# Replacements in an antibody Fv against a DsrE/DsrF/DsrH-like protein

One glutamate on a target helix met both chains of the starting antibody, forming a salt bridge with a light-chain lysine and a hydrogen bond with a heavy-chain asparagine. The target was a bacterial DsrE/DsrF/DsrH-like protein.

Target sequence: MKKVALFVFNDDPMCFTHVLLNTLDMHERGYNVQVVLEGEATKLLPGLENEKTATYEMWRKVIDQKLVAGVCRACSKQMGTQASAQKQGLGLLDDMSGHPSFAGFRDQDYEILVF

Starting Fv: VH: EVKLHQSGAELVNPGASVKISCKAPGYSLTFLFMEWVKQRPGHGLEWIGEIIHIIDAINYNEKFKDKATFTADTSSNTAYMQLSSLTSDDSAVYYCAKDFFAYWGQGTTVTVSS VL: DIELTQSPSSMYASLGERVTITCKASQDIGNYLNWFQQKPGKSPKTLIYHANRLLDGVPSRFSGSGSGQDYSLIISSLEFEDMGIYYCLQLYDKPFTFGGGTKLELK

Structure prediction before any mutation:
Amino acid sequence: MKKVALFVFNDDPMCFTHVLLNTLDMHERGYNVQVVLEGEATKLLPGLENEKTATYEMWRKVIDQKLVAGVCRACSKQMGTQASAQKQGLGLLDDMSGHPSFAGFRDQDYEILVF
Amino acid sequence: EVKLHQSGAELVNPGASVKISCKAPGYSLTFLFMEWVKQRPGHGLEWIGEIIHIIDAINYNEKFKDKATFTADTSSNTAYMQLSSLTSDDSAVYYCAKDFFAYWGQGTTVTVSS
Amino acid sequence: DIELTQSPSSMYASLGERVTITCKASQDIGNYLNWFQQKPGKSPKTLIYHANRLLDGVPSRFSGSGSGQDYSLIISSLEFEDMGIYYCLQLYDKPFTFGGGTKLELK
Repeated sequence: MKKVALFVFNDDPMCFTHVLLNTLDMHERGYNVQVVLEGEATKLLPGLENEKTATYEMWRKVIDQKLVAGVCRACSKQMGTQASAQKQGLGLLDDMSGHPSFAGFRDQDYEILVF
Repeated sequence: EVKLHQSGAELVNPGASVKISCKAPGYSLTFLFMEWVKQRPGHGLEWIGEIIHIIDAINYNEKFKDKATFTADTSSNTAYMQLSSLTSDDSAVYYCAKDFFAYWGQGTTVTVSS
Repeated sequence: DIELTQSPSSMYASLGERVTITCKASQDIGNYLNWFQQKPGKSPKTLIYHANRLLDGVPSRFSGSGSGQDYSLIISSLEFEDMGIYYCLQLYDKPFTFGGGTKLELK
């Protein structure tokens, strides 16, 4: 089974839409795929609460299928979006000084893609 | 570069239907996320709705839910919008757009005759 | 529905002039705002997405700014090919809505 972790640093909503499309496509093809929200991308979280926003339905499906590993604890705190992550039921990742570790995922045989 | 190609202009009778196509060559239908827009002088631009193929979602602007029907053909990577029960108010240029309206089709002029 | 109010509705400007067009939303739209240009008889061409991101292939004289409810499109030095109508569009809340447009003509 192919294992892929998509680490999203960019707060570009068009880029994020393609992350969601690829996540759903990989999942449908039988991949083990996980999304990690990092850095500036944690700013996307409040907009994703809005069920009328352009990306909501894809985001909701990704969450419902349990394809989000989590959100960077330190980055979401710095960006002021940590409460939004928690409100949406997303885990906070902090195993590397408050940040999610690439190595932690690599040790579990995930290929890392960075956005 | 993304290029969207729409079907040609239509001259139709009141009460008829018309089907507008929008094709994105070189893209899998899996990534089909298509927006539809109406443009009329004096009424500006109006969002008709969208089809999001990967999640089997179709969202209509309430104003157009009884007017427009969206479909897609996976074998030709083509999205369609059908407009029904045409009246003079439906005479407009219709656009498809993709990727948060980053890329637009060339437009399809629909003229409803009297 | 979110209303977008563009100002001015029309304007004349000279080649080389700095042009600013504004778009005011009826509520905070979180930078979910695009700018596009439409020339007479042509289809729309998107210039700016997410308030301030330049779409690939768009000249660097175009830029976007703003946040919350207040957004601007800036042309740093007007060129002949920049004539047309400029629209803003919000993608924050469905139904997605458009500004009324700003017609830009050369003096």

All structures and binding changes here were predicted by a computational model, not observed. Numbering ran sequentially along each chain, without an antibody scheme. Each mutant was built on and compared with the working design, the best one up to that point.

## Heavy-chain I to T at position 54

Heavy-chain I54, in CDR-H2, rested against target L24. The threonine mutant ranked worse. It gave no reliable structure, but a smaller, polar side chain would probably cover leucine less well.

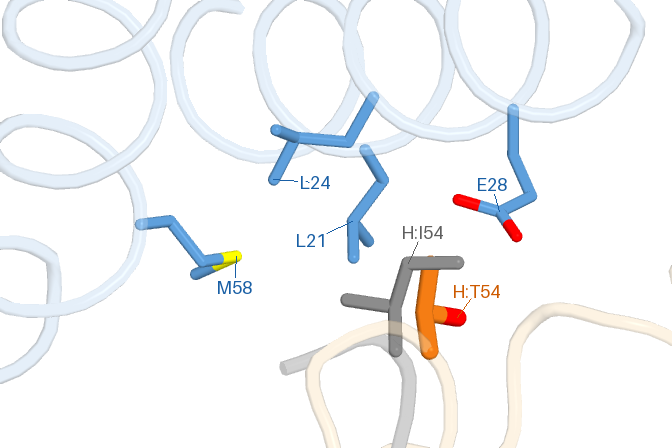
Heavy-chain I (gray) to T (orange) at position 54, with target L21, L24, E28 and M58 in blue. Throughout, dashed lines are the polar contacts of just the one model drawn; the description keeps to bonds found in a majority of the models.

## Light-chain Y to L at position 32

Light-chain Y32, in CDR-L1, only grazed target P13, G47 and T53. Leucine brought a predicted loss. The complex could not be modelled with confidence, and such faint original contacts did not explain the result.

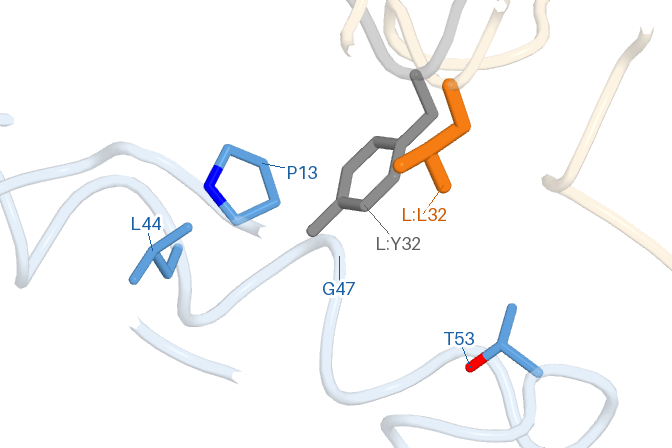
Light-chain Y to L at position 32, with target P13, G47 and T53.

## Heavy-chain F to L at position 33, light-chain K to L at position 94

Heavy-chain F33 lay against target T17 and M58. Light-chain K94 touched target K52, shared a backbone hydrogen bond with it, and formed the salt bridge to E57. The double leucine mutant ranked worse. Its placement was uncertain; losing the charge opposite E57 was a plausible cause, though neither replacement was isolated.

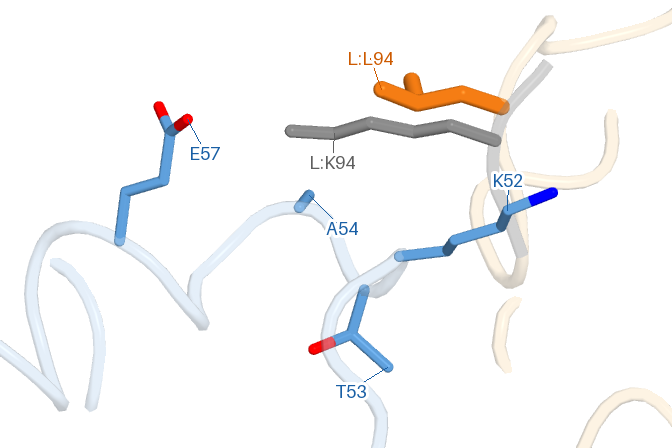
Light-chain K to L at position 94, with target K52 and E57.

## Heavy-chain D to E at position 99

Heavy-chain D99, in CDR-H3, scarcely reached target M14 and H18. Glutamate gave a predicted gain and entered the working design. E99 hydrogen-bonded to H18, probably because the extra methylene brought its carboxylate within range. Elsewhere, heavy-chain L29 settled against target D25 and light-chain Y92 against N50, while heavy-chain F31 and light-chain K94 lost their packing with L21 and K52, respectively.

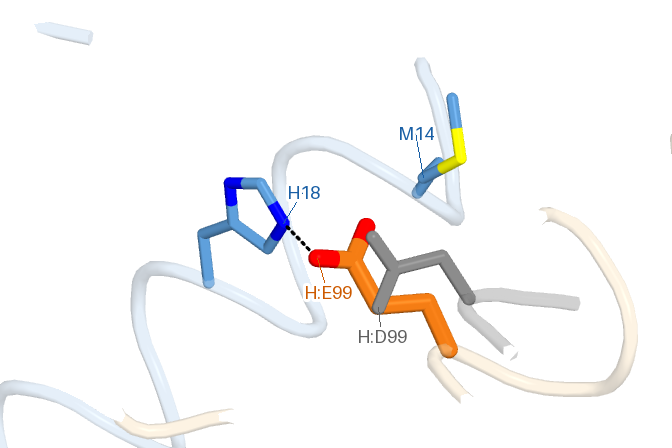
Heavy-chain D to E at position 99, with target M14 and H18.

## Heavy-chain I to L at position 54 and I to F at position 55

Both CDR-H2 isoleucines touched target L24, and I55 also covered E57, M58 and K61. Replacing them produced a large predicted loss. No dependable structure emerged. Since both new residues were hydrophobic, shape probably mattered against these helices.

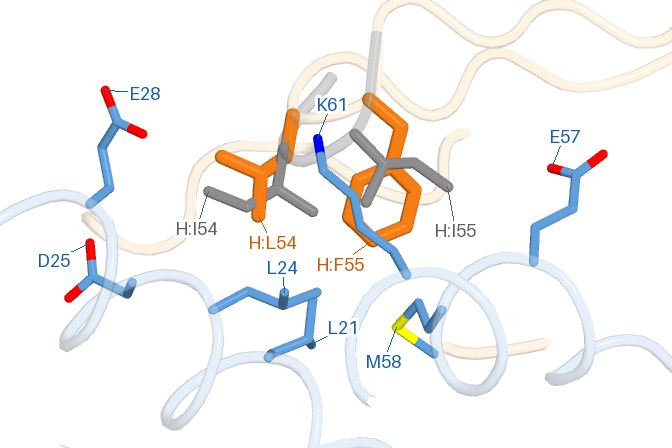
Heavy-chain I to L at position 54 and I to F at position 55, with target L24, E57, M58 and K61.

## Heavy-chain F to L at position 33, light-chain N to R at position 31

Heavy-chain F33 now leaned on target M58, while light-chain N31 had no lasting target contact. This mutant ranked far better, and both replacements were carried forward. L33 just brushed target T17 and M58, and R31 did the same to D11. The light-chain L91 backbone gained a hydrogen bond to target T53, as light-chain Y32 eased off it. A smaller residue may have let the Fv settle, and arginine may have suited the acidic loop, but their contributions could not be separated.

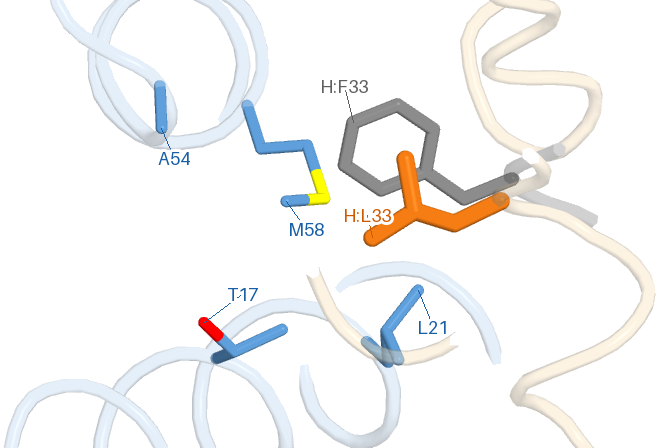
Heavy-chain F to L at position 33, with target T17 and M58.

## Light-chain Y to K at position 49 and R to N at position 53

Light-chain Y49, a framework residue, hydrogen-bonded to target D12 and lay against D12 and M14. R53, in CDR-L2, formed salt bridges with target D11 and D12. The ranking was essentially unchanged, and the pair was not kept. K49 still touched M14, N53 hydrogen-bonded to D12, and light-chain H50 bonded to the D11 backbone. These new bonds may have offset the lost ones.

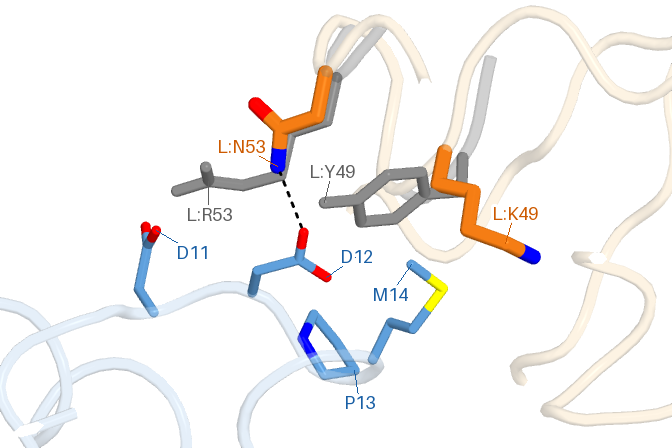
Light-chain Y to K at position 49 and R to N at position 53, with target D11, D12 and M14.

## Heavy-chain E to D at position 50 and I to P at position 52

Heavy-chain E50 sat near the like charge of target E57, and I52 pressed against E57 and M58. A large predicted loss followed their replacement. The model found no convincing arrangement. Proline may have distorted CDR-H2 and removed packing, although the shorter acid could also have contributed.

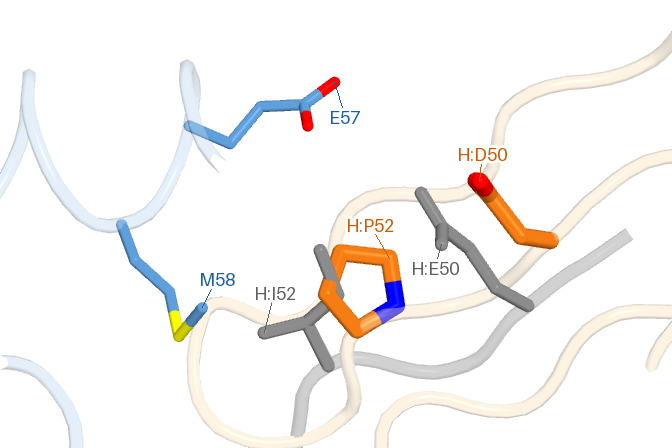
Heavy-chain E to D at position 50 and I to P at position 52, with target E57 and M58.

## Heavy-chain L to Y at position 33

Heavy-chain L33, in CDR-H1, made only glancing contact with target T17 and M58. With tyrosine, the design ranked worse. Y33 held no steady contact, heavy-chain I55 left target L24, and light-chain L91 lost its bond to T53. An aromatic ring seemed to fit less well here, consistent with the earlier gain when leucine accompanied light-chain R31.

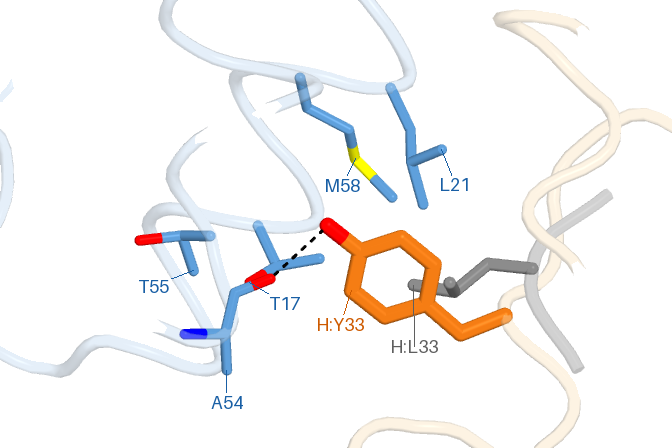
Heavy-chain L to Y at position 33, with target T17, L21 and M58.

## Light-chain K to R at position 94

Light-chain K94, in CDR-L3, bonded backbone to backbone with target K52 and paired with E57. Arginine ranked far worse. It kept both interactions and added packing against K52, but heavy-chain F100 lost target M58 and light-chain L91 lost its bond to T53. Accommodating the larger group may have shifted the interface, suggesting that charge alone was not enough.

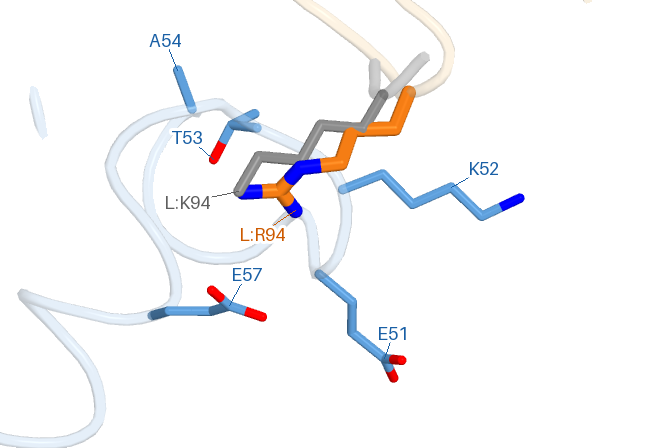
Light-chain K to R at position 94, with target K52 and E57.

## Light-chain Y to R at position 32 and D to K at position 93

Light-chain Y32 skimmed target G47 and T53, while D93 hydrogen-bonded to target N50 and lay against K52. The predicted loss was large. R32 found no stable partner, K93 hardly met K52, and light-chain L91 and Y92 lost backbone bonds to T53 and N50, respectively. Added positive charge near the target lysine was a likely problem.

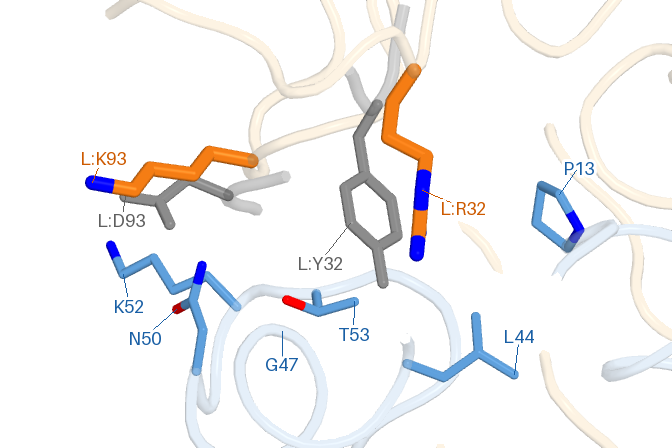
Light-chain Y to R at position 32 and D to K at position 93, with target G47, N50, K52 and T53.

## Heavy-chain L to I at position 29

Heavy-chain L29, in CDR-H1, rested on target N22 and D25. Isoleucine left the ranking about level and was not adopted. I29 had no persistent contact, and heavy-chain I54 also came away from D25, so packing at this edge appeared dispensable.

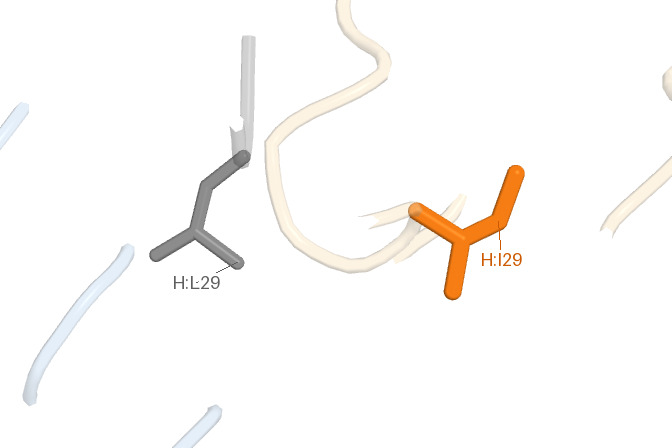
Heavy-chain L to I at position 29, with the old binder laid onto the new pose and no target residue near enough to draw.

## Light-chain Y to L at position 92

Light-chain Y92 lay against target N50 and used its backbone to hydrogen-bond with N50 and T53. Leucine led to a large predicted loss. L92 only skirted that target loop, and neighbouring L91 lost its bonds to T53 and A54. The tyrosine probably helped hold the CDR-L3 backbone in position for bonding.

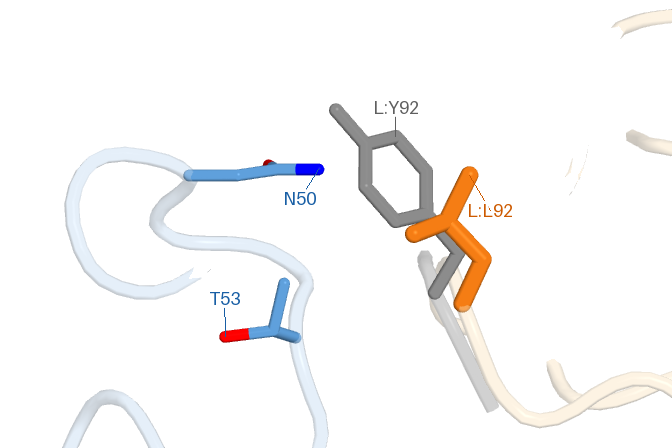
Light-chain Y to L at position 92, with target N50 and T53.

## Heavy-chain I to P at position 55, light-chain R to D at position 53

Heavy-chain I55 covered target L24, E57, M58 and K61, and light-chain R53 paired with D11 and D12. The mutant ranked far worse. No trustworthy complex was obtained. Proline could have disrupted the helix packing, and aspartate could have repelled the acidic loop where neutral asparagine had been tolerated alongside light-chain K49.

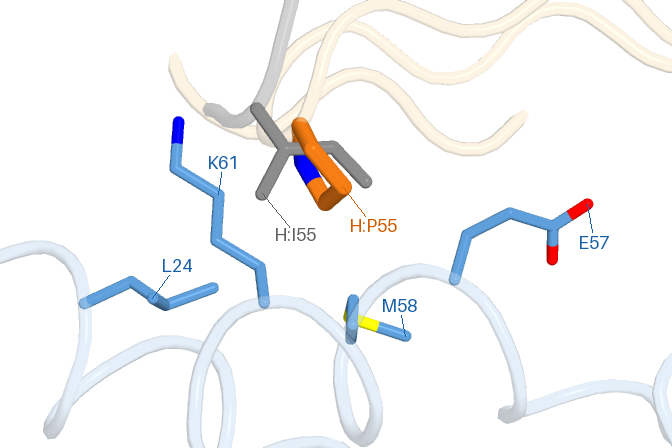
Heavy-chain I to P at position 55, with target L24, E57, M58 and K61.

## Light-chain L to E at position 91 and D to G at position 93

The light-chain L91 backbone bonded to target T53 and A54, while D93 engaged target N50 and K52. Together, the replacements gave a large predicted loss. E91 kept only marginal contact with T53 and A54, as did G93 with K52. A new charge, a more flexible backbone, or both may have unsettled CDR-L3.

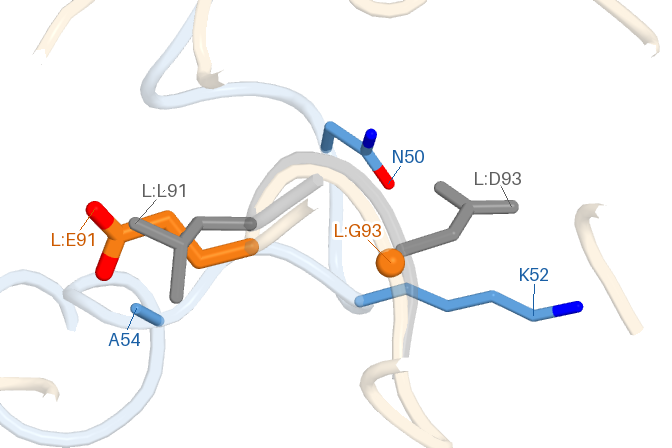
Light-chain L to E at position 91 and D to G at position 93, with target N50, K52 and A54.

## Heavy-chain L to I at position 29 and A to P at position 57

Heavy-chain L29 touched target N22 and D25, and heavy-chain A57 just reached target E57. This pair ranked far worse. I29 again lost contact and P57 stayed at the fringe of E57, while heavy-chain I55 left target L24 and light-chain L91 lost its bond to T53. Because I29 alone had been neutral, proline was the likely cause, perhaps by bending CDR-H2.

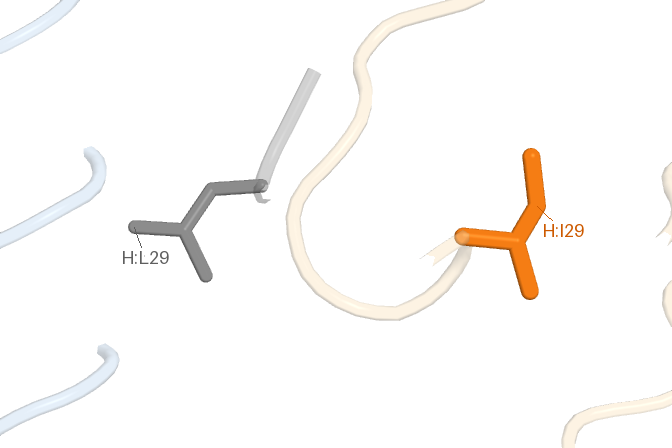
Heavy-chain L to I at position 29, with the old binder overlaid on the new pose and no target residue close enough to show.

## The final design and what the target favored

The best design ranked far better than the start. It carried heavy-chain F to L at position 33, heavy-chain D to E at position 99, and light-chain N to R at position 31.

Final Fv: VH: EVKLHQSGAELVNPGASVKISCKAPGYSLTFLLMEWVKQRPGHGLEWIGEIIHIIDAINYNEKFKDKATFTADTSSNTAYMQLSSLTSDDSAVYYCAKEFFAYWGQGTTVTVSS VL: DIELTQSPSSMYASLGERVTITCKASQDIGRYLNWFQQKPGKSPKTLIYHANRLLDGVPSRFSGSGSGQDYSLIISSLEFEDMGIYYCLQLYDKPFTFGGGTKLELK

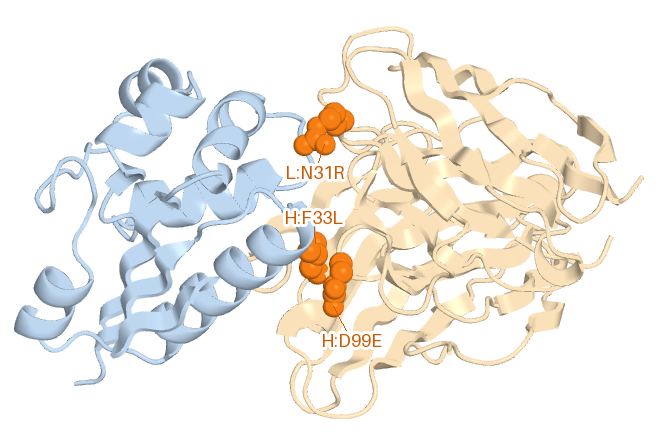
The final complex, with the target pale blue, the binder pale orange and the changed side chains as orange spheres.

Against the target helices, the predictions favored heavy-chain isoleucines at 52, 54 and 55, covering L24, E57 and M58, and a glutamate at 99 long enough to reach H18. Heavy-chain F100, never varied, lay across target T17, A54, T55 and M58. Leucine appeared preferable to an aromatic ring at heavy-chain 33.

Along the target loop from N50 to A54, they favored light-chain L91, Y92, D93 and K94, which supplied backbone hydrogen bonds, an acid beside K52 and a lysine opposite E57. Near target D11 and D12, positive or hydrogen-bonding side chains appeared suitable at light-chain 49 and 53, and possibly 31.

The predictions disfavored mutants with proline in CDR-H2, like charges facing the target loops, or replacements of light-chain Y32, though much of that evidence came from pairs. Every mutant that altered CDR-L3 ranked worse, even lysine to arginine.